The target is a bacterial carrier domain-containing protein: MSYFRGVQRPELVSMEAIVKRYLSERLLIEFDGESGVDADSDLFQLGLMDSQAYVELIQFVEREFGLRFTDEELLSNVVVSLSGIVSLVSGAMDERARQNALRG

The starting binder is a nanobody (VHH): QVQLQESGGGLEQPGGSLRLSCATSGVDFNRAFIGWYRQAPGKQRELVATFIGSRSTIYADFVEGRFTISRDNAKNTVYLQMNGLRPEDTAVYYCHAIVLTGSGNRGQQYWGQGTQVTVSS

Modelled complex:
């Protein structure tokens, strides 16, 4: 599901655009129009991504959004689509925000 | 259909060596994280070493350079070379795969049946 229950969160649209741009520029994945690739497409099944490219994507996500995934988190939260990646990032950022609020 | 079959476990002395093998079928090594976990009696299953890319691997800290993961793509086989064995390495060793093409937005996990490694004098 590309949207949060009837309301599109503006921060998720920005995250999606950032990740989509990376995928387009680095992996040459075309999300617009004629390709048939959308946010829910399985990029591994379509042959558009391999495991090394996934690791590099995660490294990009960590740098871009200021995140650090442990080895266990990386291995237990493998995502295969643009929407899955956005959910992974947003979930990690929400958890960090929750942890920061508990300190305050 | 994904199948993982371990072999090469056994009894060894401290300081000794073993080489574990995981024969795979139905796994594309370029679209999977594949490697080894272990579980000692009374403990949780823990990562030993895994490939996460053609040039990328993860080793648990306790390995301390003693174990080496490798693979032979032509034979569809992943190996764990275990050197400098210690009694605390005693465990069942499992081959594990996360296949990066699965249902929904998640990869699919597969486990082998395990091979026993016992290190005692």
């Amino acid at each position: 599901m590309s949207y949060f229950r009837g309301v599109q969160r503006p921060e998720l649209v920005s995250m999606e655009a950032i990740v989509k741009r990376y995928l387009s520029e680095r992996l040459l994945i075309e999300f617009d129009g004629e390709s048939g690739v959308d946010a829910d497409s399985d990029l591994f099944q379509l042959g558009l991504m391999d495991s090394q490219a996934y690791v590099e994507l995660i490294q990009f996500v960590e740098r871009e959004f200021g995140l650090r995934f442990t080895d266990e988190e990386l291995l237990s939260n493998v995502v295969v689509s643009l929407s899955g990646i956005v959910s992974l990032v947003s979930g990690a950022m929400d958890e960090r925000a929750r942890q920061n609020a508990l300190r305050g | 259909q994904v199948q993982l079959q371990e072999s090469g476990g056994g009894l060894e002395q401290p300081g000794g060596s073993l080489r574990l093998s995981c024969a795979t079928s139905g796994v594309d090594f370029n679209r999977a994280f594949i490697g080894w976990y272990r579980q000692a009696p009374g403990k949780q299953r823990e990562l030993v070493a895994t490939f996460i890319g053609s040039r990328s691997t993860i080793y648990a800290d306790f390995v301390e350079g003693r174990f080496t993961i490798s693979r032979d793509n032509a034979k569809n086989t992943v190996y764990l070379q275990m050197n400098g064995l210690r009694p605390e390495d005693t465990a069942v060793y499992y081959c594990h795969a996360i296949v990066l093409t699965g249902s929904g937005n998640r990869g699919q996990q597969y486990w082998g049946q395990g091979t026993q490694v016992t290190v005692s004098s």

The site is a mostly helical surface where the target's nonpolar F44, Y54, V55, L75 and V78 lie alongside its polar S51, Q52 and E56. The nanobody meets it with all three CDR loops and a little framework. Residues are numbered sequentially along each chain, not by an antibody scheme.

All structures here are predicted, and every verdict on binding comes from scoring those models, not from measurement. Each mutant is built on the baseline, the best design so far, and compared with it.

## Proline at 31

What happens with R to P at position 31, in CDR1? The mutant scores far below the baseline. The binder's R31 donates a hydrogen bond to the backbone of the target's F44, and with proline the model finds no convincing placement for the nanobody. Proline cannot donate that bond and restricts the backbone, so lost chemistry or an altered loop could be responsible.

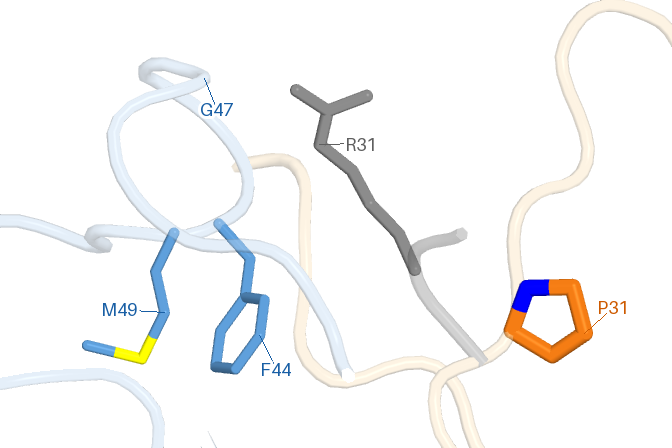
R to P at position 31, superimposed near the target's F44, G47 and M49, with the old side chain gray, the new one orange and the target blue. In every panel, a dashed line is a polar contact in that particular model; the text follows the consensus of the predictions, so the two can differ.

## Tyrosine at 31

How about R to Y at position 31? This one scores above the baseline and takes its place. The hydrogen bond to the target's F44 gives way to a tyrosine resting against the target's D50, and the binder's S56 gains a backbone hydrogen bond to the target's Q52.

CDR3 gives up some ground: I98 loses the target's V78, T101 loses Q45, and N105 loses its backbone hydrogen bond with V80. The broad ring and the extra CDR2 bond seem to outweigh those losses.

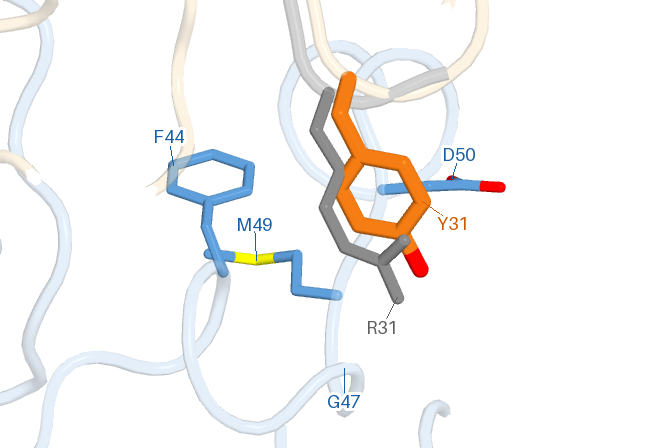
R to Y at position 31, beside the target's F44, G47, M49 and D50.

## Proline at 98

What does I to P at position 98 do to CDR3? The score falls far below the baseline. The binder's I98 lies against the target's L75, a natural pairing of nonpolar side chains, whereas the proline mutant has no reliable predicted complex. Proline has less reach and lacks a backbone NH, which may disturb the base of the loop.

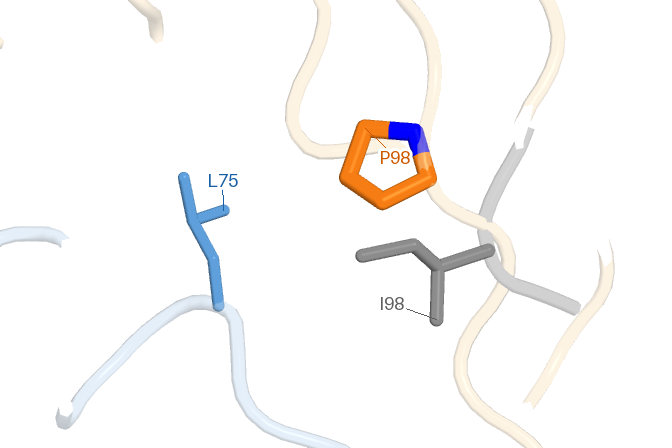
I to P at position 98, with the target's L75.

## Serine at 31

Where does Y to S at position 31 land? Far below the baseline. The binder's tyrosine leans on the target's D50, but with serine the prediction cannot settle on a binding arrangement. Both residues carry a hydroxyl, so the ring's size and reach are probably what count.

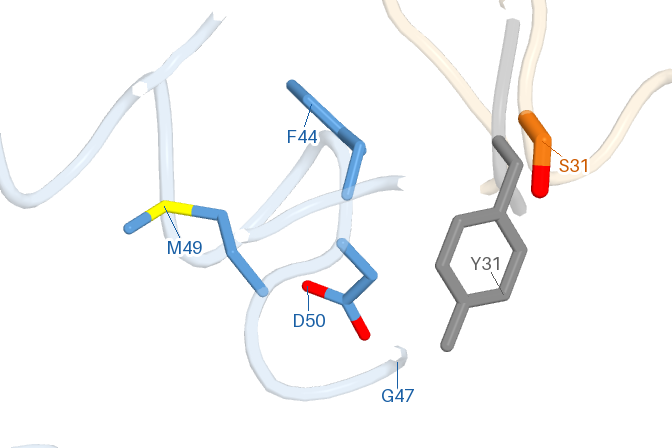
Y to S at position 31, near the target's F44, G47, M49 and D50.

## Aspartate at 33

How does F to D at position 33, also in CDR1, fare? It scores far below the baseline. The binder's F33 sits among the target's S51, Y54, L75 and V78, and its replacement leaves no trustworthy docking. Aspartate removes the ring and brings a charge to a largely oily patch, where shedding water is likely to be costly.

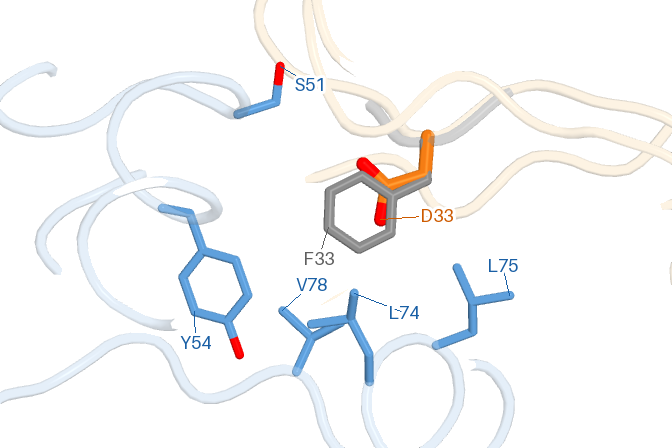
F to D at position 33, superimposed among the target's S51, Y54, L74, L75 and V78.

## Valine at 54

What follows from S to V at position 54, in CDR2? The mutant comes in far below the baseline. Valine keeps serine's backbone hydrogen bond to the target's Q52, and the binder's I98 even regains the target's V78, so the contacts do not explain the drop. A branched, nonpolar residue may simply suit this loop poorly.

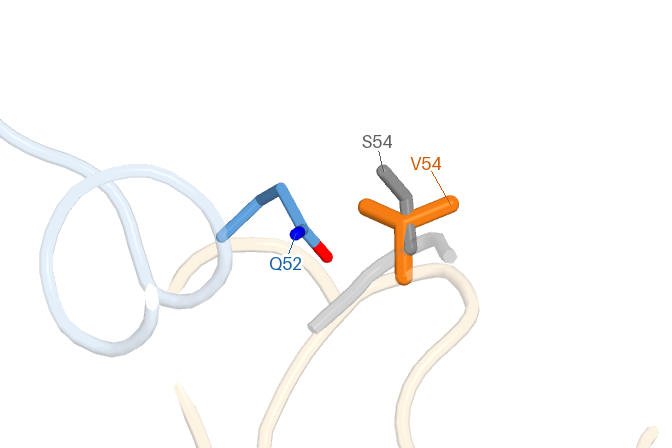
S to V at position 54, next to the target's Q52.

## Arginine at 107

What comes of G to R at position 107, in CDR3? A score far below the baseline. The binder's glycine only grazes the target's V78, and with arginine the nanobody's placement becomes uncertain. A long, positively charged side chain may be hard to accommodate beside this nonpolar part of the target.

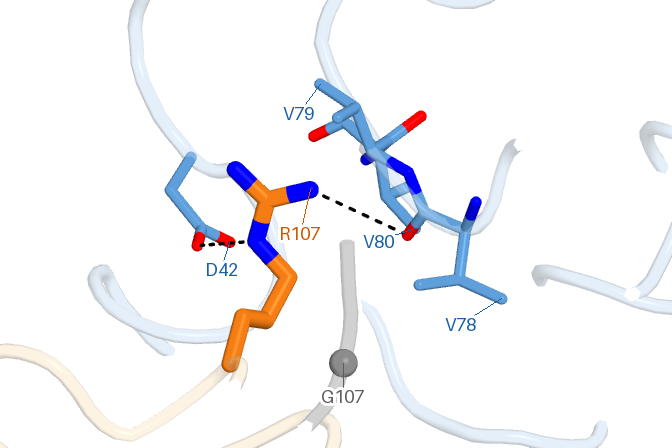
G to R at position 107, with the target's D42, V78, V79 and V80.

## Aspartate at 102

And G to D at position 102, in the same loop? This mutant scores far below the baseline. The binder's G102 skims the target's D42 and Q45, while the aspartate version yields no dependable complex. Repulsion from D42 is one plausible cause, and the loss of glycine's backbone freedom is another.

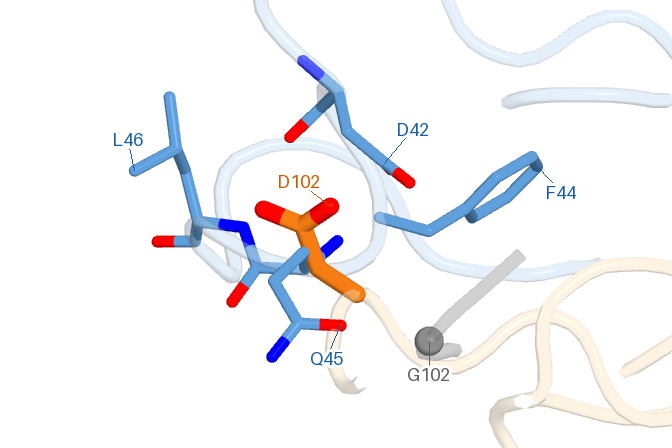
G to D at position 102, superimposed near the target's D42, F44, Q45 and L46.

## Leucine at 101

How does CDR3 respond to T to L at position 101? The mutant scores below the baseline. Threonine rests on the target's F44, but leucine meets Q45 instead, and the binder's S56 loses its backbone hydrogen bond to the target's Q52. The larger side chain may not fit beside F44, nudging the nanobody enough to affect CDR2.

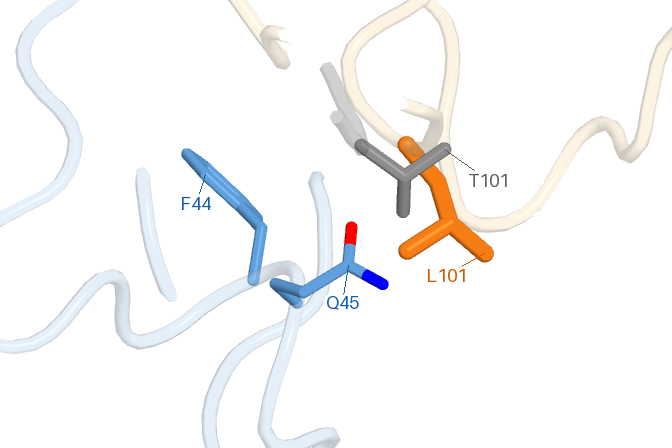
T to L at position 101, beside the target's F44 and Q45.

## Serine at 52

What is the effect of I to S at position 52, in CDR2? It puts the design far below the baseline. The binder's isoleucine fits against the target's V55, whereas serine only brushes S51, Q52 and V55. The binder's T101 also loses the target's F44. A small polar residue probably leaves a gap where nonpolar surfaces would otherwise meet.

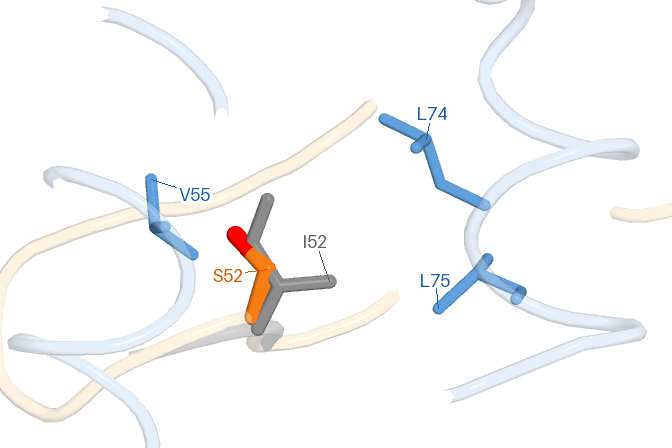
I to S at position 52, with the target's V55, L74 and L75.

## Asparagine at 50

How does T to N at position 50, also in CDR2, turn out? The result is far below the baseline. Both residues touch the target's L75, but with asparagine the binder's S56 loses its backbone hydrogen bond to the target's Q52. An amide is likely a poorer neighbor for leucine than threonine's methyl group, though the contacts say little about why the drop is so large.

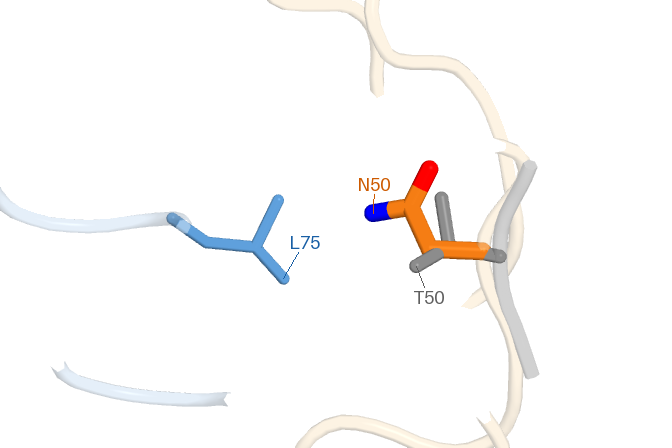
T to N at position 50, next to the target's L75.

## Lysine at 31

What about Y to K at position 31? It scores far below the baseline. Lysine might be expected to pair with the target's acidic D50, yet it gives up tyrosine's contact there and only grazes S51. The backbone hydrogen bond from the binder's S56 to the target's Q52 disappears too. Since tyrosine also outscores arginine, a broad ring appears more useful here than a positive charge.

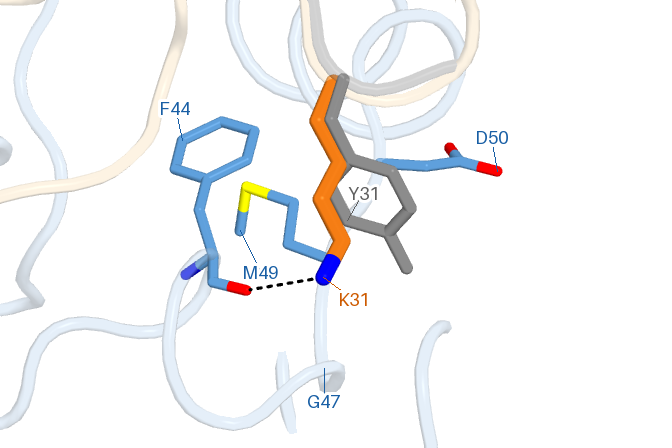
Y to K at position 31, near the target's F44, G47, M49 and D50.

## Valine at 101

Where does T to V at position 101 leave the design? Below the baseline. Valine has nearly threonine's shape and keeps the contact with the target's F44, so the contacts offer no explanation. Taken with the leucine mutant, this suggests that extra nonpolar surface is no help here.

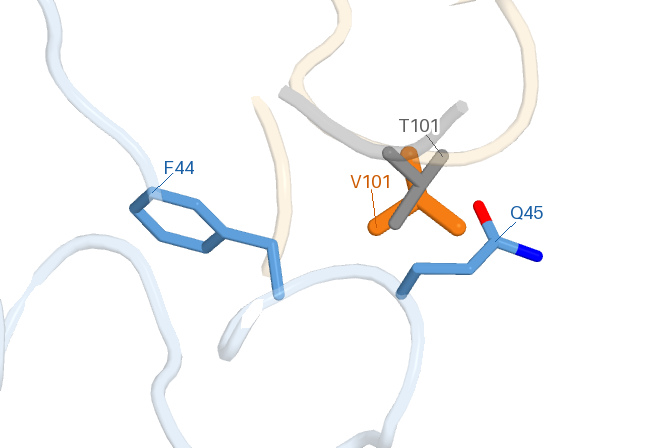
T to V at position 101, beside the target's F44 and Q45.

## Asparagine at 107

What does G to N at position 107 bring? The mutant scores above the baseline and is carried forward, alongside Y31. Glycine's faint touch on the target's V78 is gone and asparagine has no consistent partner on the target, so the gain has no clear source in the contacts. Shorter than arginine and uncharged, asparagine may steady the loop without crowding it.

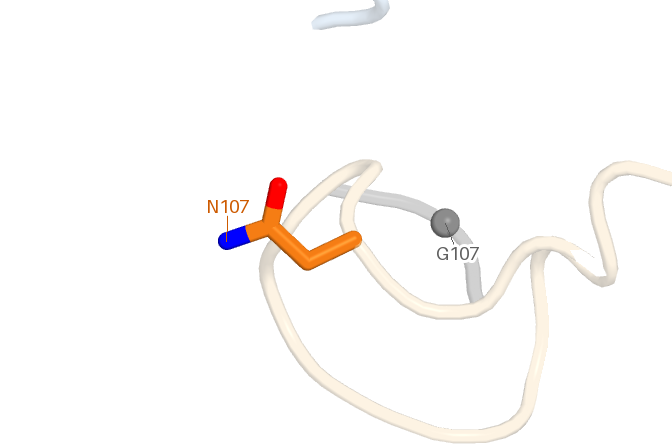
G to N at position 107, superimposed, with no target residue close enough to be drawn.

## Glutamate at 108

How does Q to E at position 108, in CDR3, compare? It scores about level with the baseline, so Q108 stays. Neither residue makes lasting contact with the target, which may be why the added charge matters little. The binder's N107 does gain a hydrogen bond to the backbone of the target's V78, without a clear benefit.

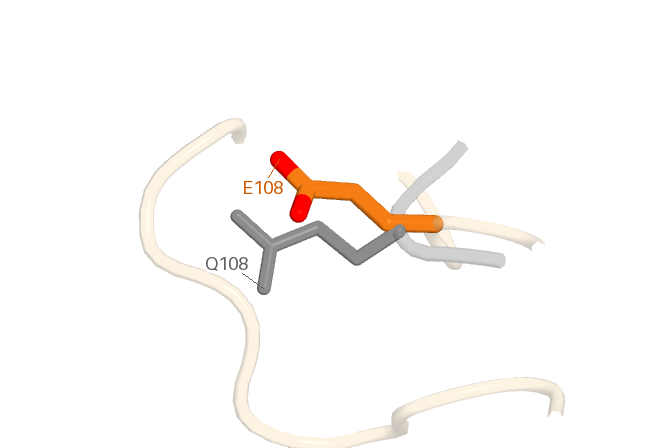
Q to E at position 108, with no target residue near enough to appear.

## Glycine at 101

What happens with T to G at position 101? The mutant scores above the baseline and replaces it. Threonine's contact with the target's F44 dwindles to glycine's light touch on D42, F44 and V80, but other binder residues gain. Y31 now reaches the target's F44, G102 forms a backbone hydrogen bond to D42, and N107 bonds to the backbone of V78.

Removing the side chain probably lets CDR3 settle closer and makes room for the tyrosine. That reading also fits the lower scores of leucine and valine here.

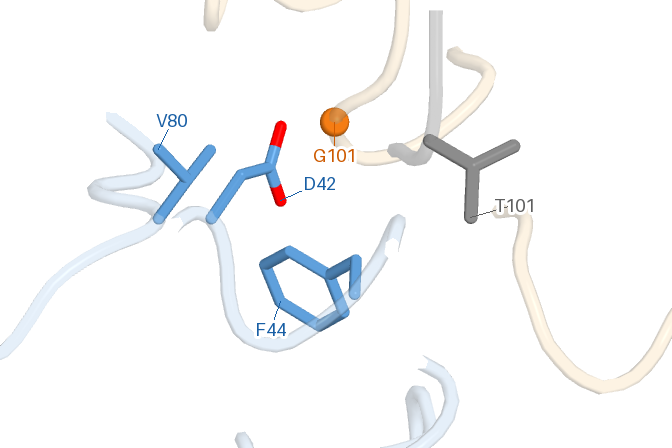
T to G at position 101, superimposed near the target's D42, F44 and V80.

## What this target wants

The best design combines R to Y at position 31, G to N at position 107 and T to G at position 101. It scores far above the starting nanobody, with a confidently predicted interface.

Its sequence is: QVQLQESGGGLEQPGGSLRLSCATSGVDFNYAFIGWYRQAPGKQRELVATFIGSRSTIYADFVEGRFTISRDNAKNTVYLQMNGLRPEDTAVYYCHAIVLGGSGNRNQQYWGQGTQVTVSS

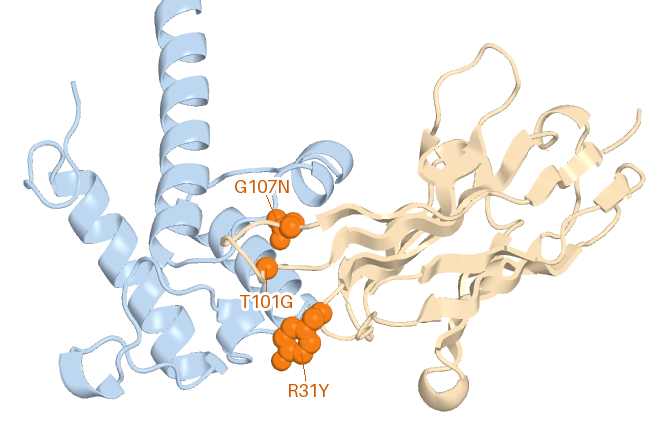
The whole final complex, with the target pale blue, the binder pale orange and the side chains that differ from the start as orange spheres.

The predictions favor nonpolar cover for the target's nonpolar patch. The binder's F33 lies among the target's S51, Y54, L75 and V78, I52 covers V55, and T50 sits against L75. More polar replacements score far lower at all three positions. The binder's L47, I58 and L100 extend this cover, though none is varied here.

Around that core, the models favor tyrosine at binder position 31, spanning the target's F44, G47 and D50. The binder's N30 hydrogen bonds to the target's S51, and its S54, R55 and S56 all bond to Q52, with R55 adding a salt bridge to E56. Of these polar anchors only S54 is tested, and serine is preferred to valine.

In CDR3, the predictions favor room and flexibility near the target's D42 and F44, with glycine at 101 and 102, along with a modest, neutral asparagine at 107 beside the target's V78. Position 108 accepts glutamine or glutamate. They disfavor proline at 31 or 98, serine or lysine at 31, aspartate at 33 or 102, leucine or valine at 101, and arginine at 107.